The binder covered a partly helical, partly looped surface of a carrier domain-containing protein from Anaerolineae, where hydrophobic side chains lay among serines and acidic residues.

Target sequence: MDGKKLRCLRNARRCLANRKGSSIKKKDIKMDKKTIIEKLEKRIVSDILKEPGRTIAFDEALISSGLIDSFSMVDIALIVEDLFDVQIDDAELSADTFDTLDQLADLIQQRL

Starting binder sequence: PRWERLFNPRLSKEERRRIFFEILREYAPEFERRFDRAAPGVSPEERARIYREIEREWYAFRAEVRAAAEAA

This 72-residue minibinder met the target with its second and third helices. Structures and outcomes were computed rather than measured, so every statement about binding rests on a prediction for the interface. Each design was made by swapping binder residues in the best design so far, initially the starting sequence, and swaps were carried forward only where noted.

Following the swap of glutamate 55 to alanine, the binder was predicted to bind far more weakly. In helix 3, Glu55 had hydrogen-bonded to the target's Ser70 and rested against it. Alanine's methyl group cannot make that bond, which may explain the loss, though the variant could not be placed reliably on the target.

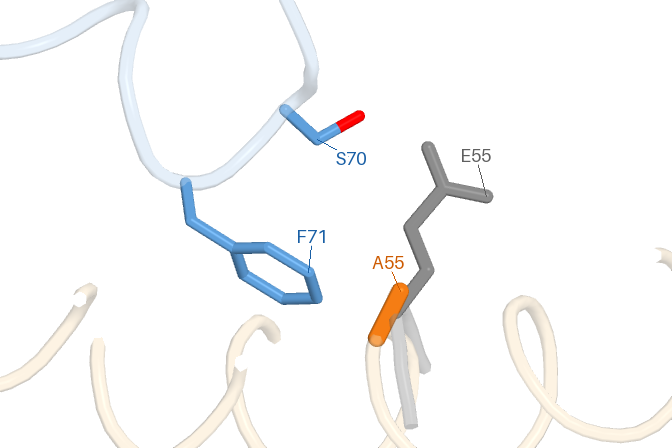
Glutamate 55 (gray) to alanine (orange), overlaid on the earlier pose, with the target's Ser70 and Phe71 in blue. The close-ups each come from a single predicted structure, whose polar contacts are dashed; only those that persist from model to model count as bonds in the text.

With phenylalanine 20 changed to lysine, predicted binding went up. The helix 2 ring had lain against the target's Asp90; lysine kept that contact and formed salt bridges with Asp89 and Asp90. A positive charge probably suited this acidic loop better, and this became the best design so far.

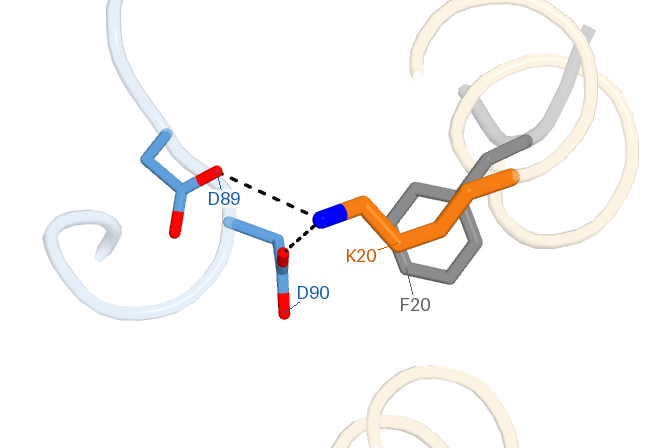
Phenylalanine 20 to lysine, beside the target's Asp89 and Asp90.

The predicted effect of alanine 28 to tryptophan together with tryptophan 58 to methionine was strongly unfavorable. Ala28 in helix 2 had touched the target's Phe71, while Trp58 in helix 3 had contacted Ser70, Phe71 and Val74 and hydrogen-bonded to the Ser70 backbone. No dependable arrangement emerged. Crowding at position 28, loss of the ring at 58, or both could have been responsible.

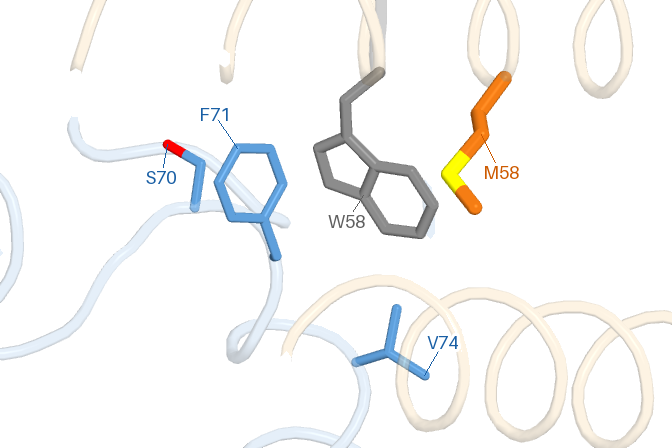
Tryptophan 58 to methionine, overlaid on the earlier pose, with the target's Ser70, Phe71 and Val74.

After the swap of lysine 20 to glutamate, the binder was expected to bind more weakly. The salt bridges from this position to the target's Asp89 and Asp90 vanished, and glutamate found no lasting partner, consistent with an acidic loop disfavoring another negative charge.

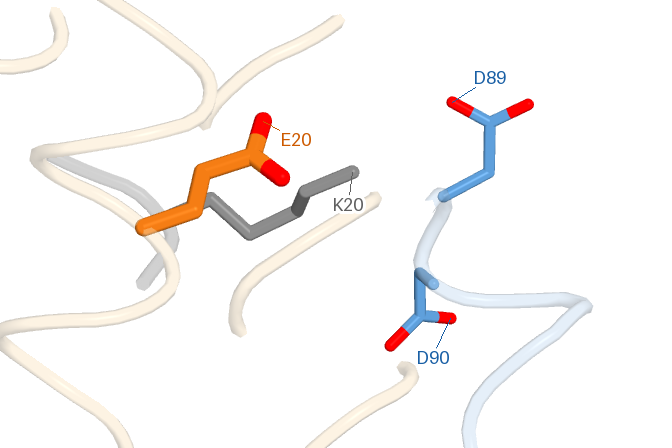
Lysine 20 to glutamate, with the target's Asp89 and Asp90.

On changing lysine 20 to tyrosine, predicted binding fell sharply. The binder sat differently, with tyrosine against the target's Phe71 and Val74 and hydrogen-bonded to Asp75. These contacts belonged to a rearranged interface and apparently did not make up for leaving the acidic loop.

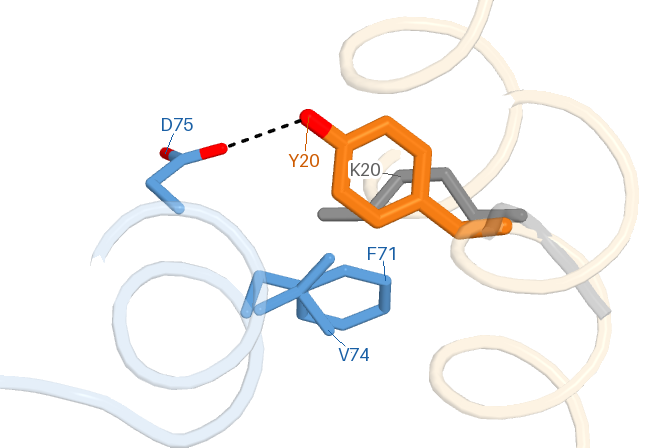
Lysine 20 to tyrosine, with the old binder overlaid on the new pose near the target's Phe71, Val74 and Asp75.

The computed effect of glutamate 32 to arginine was favorable for binding. In helix 2, Glu32 had put a negative charge near the target's Asp69. Arginine made a salt bridge there while preserving the contact with Phe71 and the hydrogen bond to Ser72. Turning repulsion into attraction was the likely benefit, and the swap was kept.

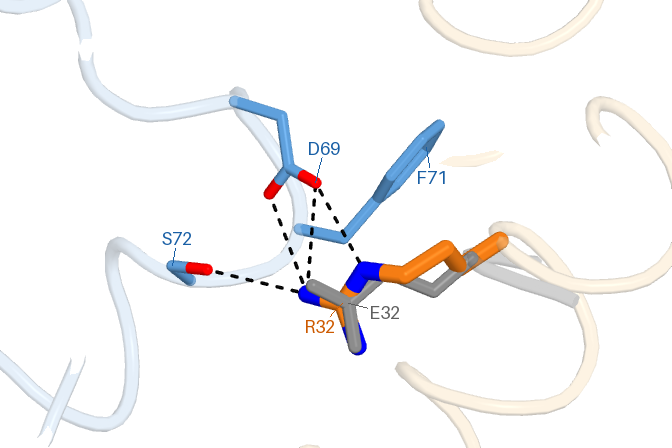
Glutamate 32 to arginine, with the target's Asp69, Phe71 and Ser72.

Following arginine 17 to aspartate and lysine 20 to arginine, the binder was predicted to bind much more weakly. Arg17 in helix 2 had paired with the target's Glu81, touched Gln87 and hydrogen-bonded to the Ile88 backbone. Aspartate lost all this and sat near the like-charged Asp89. Since Arg20 still bridged to the target's Asp90, position 17 seemed the likelier cause, but neither swap was tried alone.

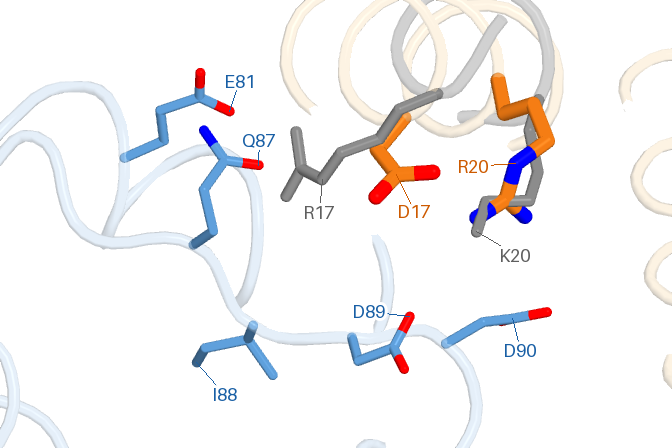
Arginine 17 to aspartate and lysine 20 to arginine, with the target's Glu81 and Gln87 through Asp90.

With glutamate 14 changed to glutamine and arginine 62 to isoleucine, predicted binding rose. Gln14 in helix 2 retained a hydrogen bond to the target's Gln87 without placing a negative charge near Glu81. In helix 3, Ile62 leaned on the target's Asp90, whereas arginine had bonded to the backbones of Asp90 and Leu93. Either charge relief or new packing may have helped, and both swaps were carried forward.

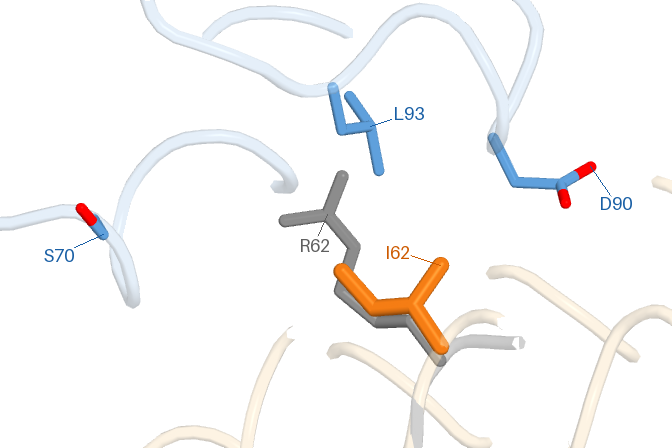
Arginine 62 to isoleucine, with the target's Ser70, Asp90 and Leu93.

The modelled effect of arginine 34 to glutamate was very unfavorable for binding. Neither residue at this helix 2 position held a contact with the target. Elsewhere, the binder's Gln14 lost its hydrogen bond and Phe21 gained packing, which did not readily explain so large a drop. Added negative charge near an acidic target was one possible cause.

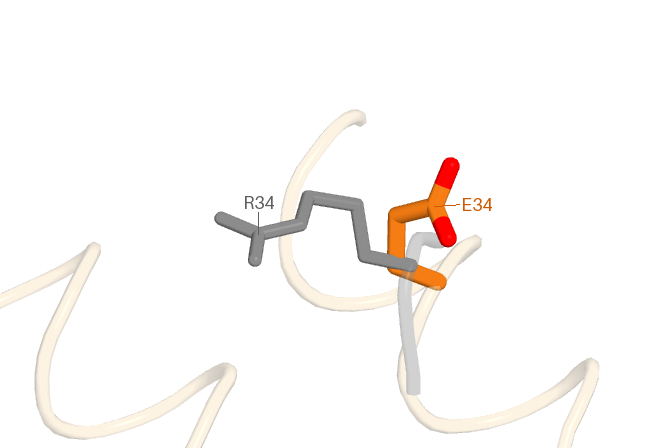
Arginine 34 to glutamate, with no target residue close enough to draw.

After glutamate 4 to arginine and glutamate 22 to alanine, the binder was predicted to bind more strongly. These positions, in helices 1 and 2, had no persistent target contacts before or after. The pair made the binder more positive, so longer-range attraction may have contributed. This became the best design so far.

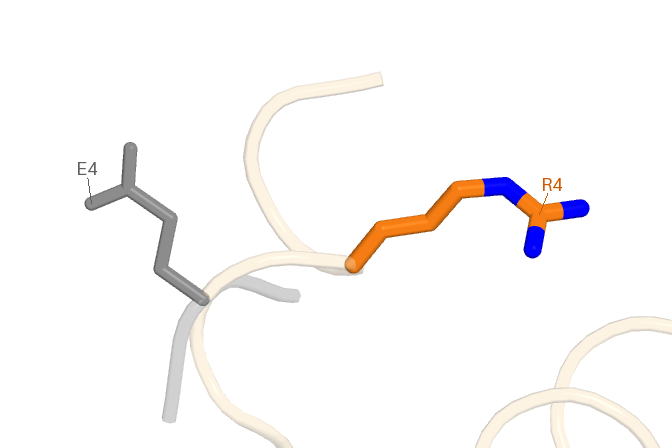
Glutamate 4 to arginine, with the old binder overlaid on the new pose and no target residue near enough to show.

On swapping arginine 32 to leucine and tyrosine 59 to glutamate, predicted binding dropped steeply, and the binder's placement became uncertain. Leucine could not reproduce arginine's polar bonds to the target's Asp69 and Ser72. Glutamate added negative charge in helix 3, where Tyr59 had hydrogen-bonded to the target's Ser70. Their shares of the loss could not be separated.

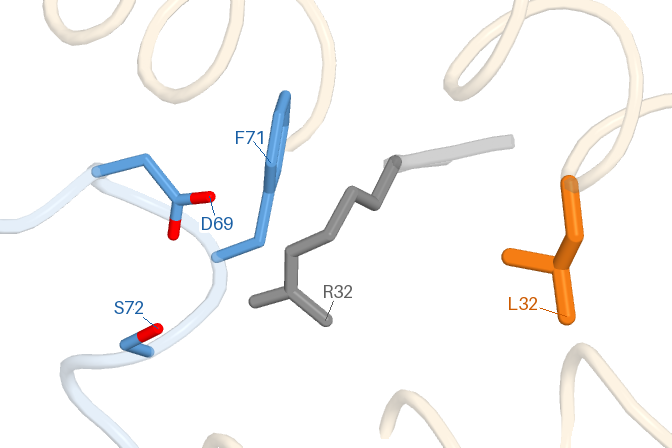
Arginine 32 to leucine, overlaid on the earlier pose, with the target's Asp69, Phe71 and Ser72.

The predicted effect of phenylalanine 31 to glutamate with arginine 32 to valine was highly unfavorable. Both original helix 2 residues had pressed against the target's Phe71, and the variant had no convincing bound arrangement. Putting a charge beside that ring and removing the salt bridge to Asp69 were both plausible costs.

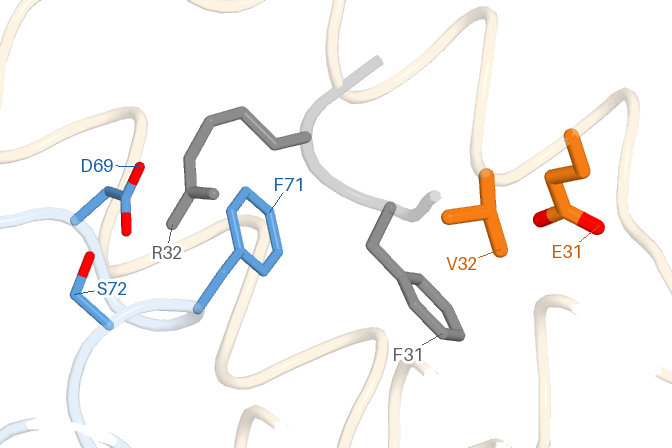
Phenylalanine 31 to glutamate and arginine 32 to valine, overlaid on the earlier pose, with the target's Asp69, Phe71 and Ser72.

Following leucine 24 to isoleucine and isoleucine 62 to valine, the binder was expected to bind less strongly. Position 24 in helix 2 still met the target's Val74, and Val62 rested on Asp90, which Ile62 had by then only grazed. The binder's Phe21 shifted its contacts, and Trp58 lost touch with the target's Val74, suggesting that even conservative swaps could disturb nearby packing.

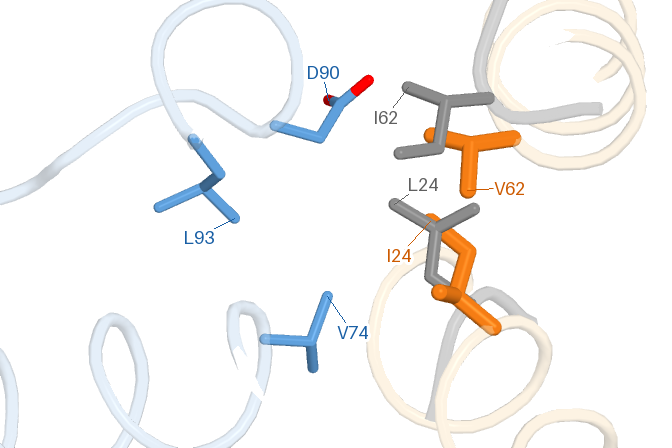
Leucine 24 to isoleucine and isoleucine 62 to valine, with the target's Val74, Asp90 and Leu93.

With phenylalanine 31 changed to glutamine and arginine 66 to methionine, predicted binding went down. Gln31 still touched the target's Phe71, and Met66 in helix 3 still touched Asp90 and Ala91, but without arginine's salt bridge to Asp90. The missing charge, the missing aromatic ring, or both may have mattered.

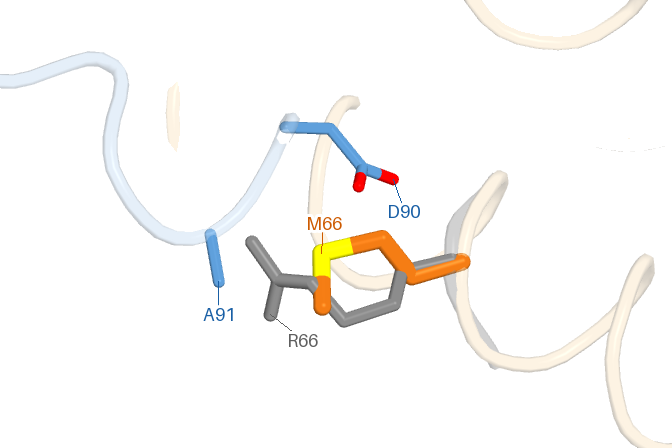
Arginine 66 to methionine, with the target's Asp90 and Ala91.

The computed effect of arginine 2 to lysine was roughly neutral for binding. This helix 1 swap preserved the positive charge, and neither side chain steadily engaged the target. Arginine was retained.

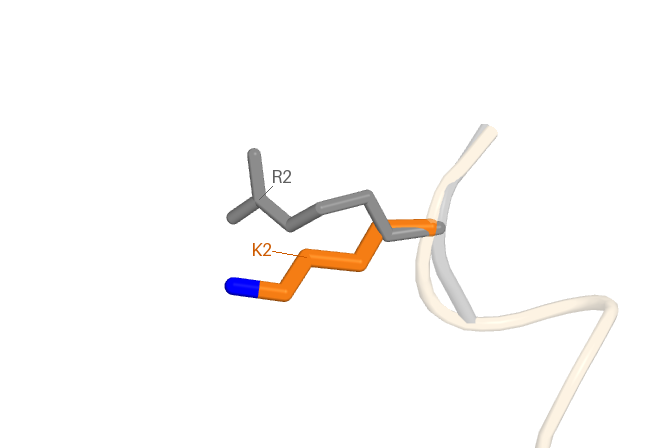
Arginine 2 to lysine, with no target residue within drawing range.

After glutamate 55 to aspartate, the binder was predicted to bind more weakly. Aspartate kept the hydrogen bond to the target's Ser70 but no longer nestled against it. Taken with the larger loss for alanine, this suggested that both glutamate's polar tip and its length were useful.

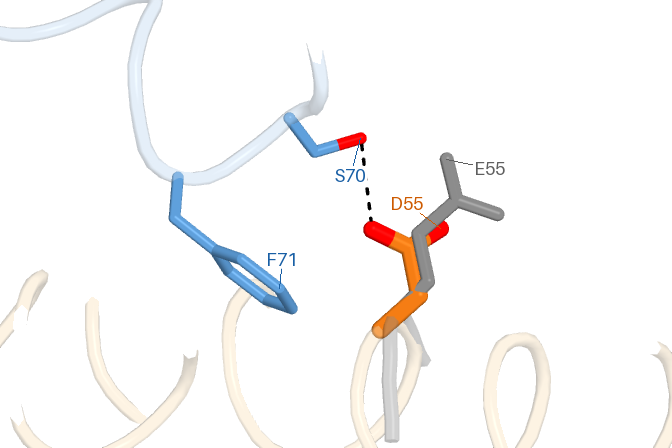
Glutamate 55 to aspartate, with the target's Ser70 and Phe71.

On changing tyrosine 59 to phenylalanine, predicted binding stayed about level. The hydrogen bond to the target's Ser70 gave way to packing against Ser70 and Met73, which may have compensated for the missing hydroxyl. The swap was not kept.

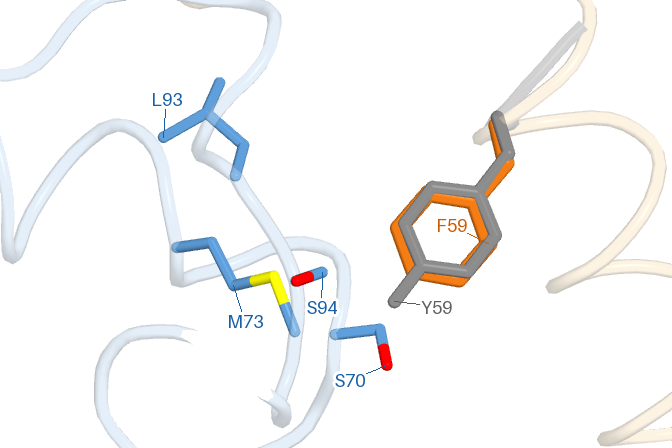
Tyrosine 59 to phenylalanine, with the target's Ser70, Met73, Leu93 and Ser94.

The predicted effect of arginine 66 to tyrosine was unfavorable for binding. Arginine had lain against the target's Asp90 and Ala91 and formed a salt bridge with Asp90, which tyrosine merely brushed. Like the design containing Met66, this pointed to a preference for positive charge here.

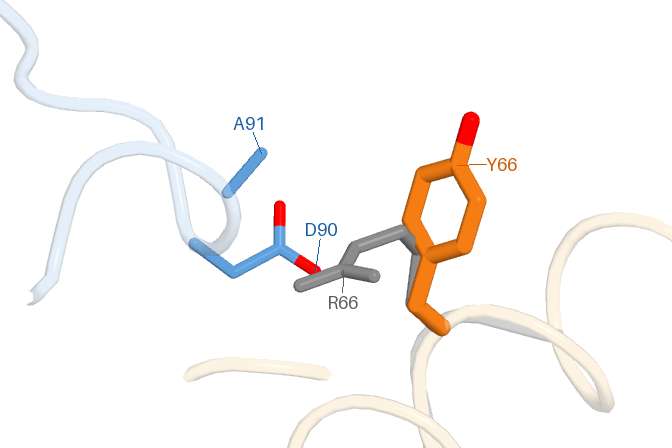
Arginine 66 to tyrosine, with the target's Asp90 and Ala91.

The best design overall combined glutamate 4 to arginine, glutamate 14 to glutamine, phenylalanine 20 to lysine, glutamate 22 to alanine, glutamate 32 to arginine and arginine 62 to isoleucine. Its interface was modelled with confidence, and its predicted binding was far better than the starting design's.

Final binder sequence: PRWRRLFNPRLSKQERRRIKFAILREYAPEFRRRFDRAAPGVSPEERARIYREIEREWYAFIAEVRAAAEAA

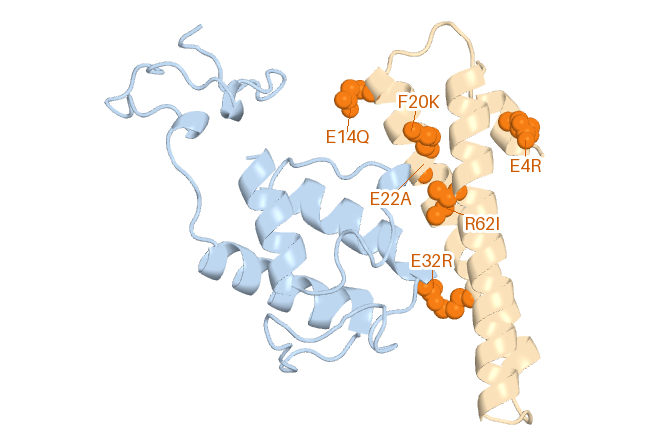
The final complex, with the target in pale blue, the binder in pale orange and side chains that differ from the start as orange spheres.

Against this target, the predictions favored a hydrophobic center bordered by positive side chains. The binder's Ala28, Phe31, Tyr51, Ile54 and Trp58 surrounded the target's Phe71, while its Phe21 and Leu24 covered the target's Val74, Leu78 and Leu93. Support for keeping these residues, including a small one at 28 and rings at 31 and 58, came only from contacts and paired swaps. Single swaps favored lysine at 20 and arginine at 66 facing the target's Asp90, arginine at 32 facing Asp69, and glutamate at 55 reaching Ser70, while position 59 accepted tyrosine or phenylalanine. Paired swaps were consistent with arginine at 17 and neutral glutamine at 14 near the target's Glu81 and Gln87.

The predictions disfavored shortening the binder's Glu55, giving up its salt bridges for uncharged side chains, and introducing acidic residues, even at a position such as 34 that made no lasting contact with the target.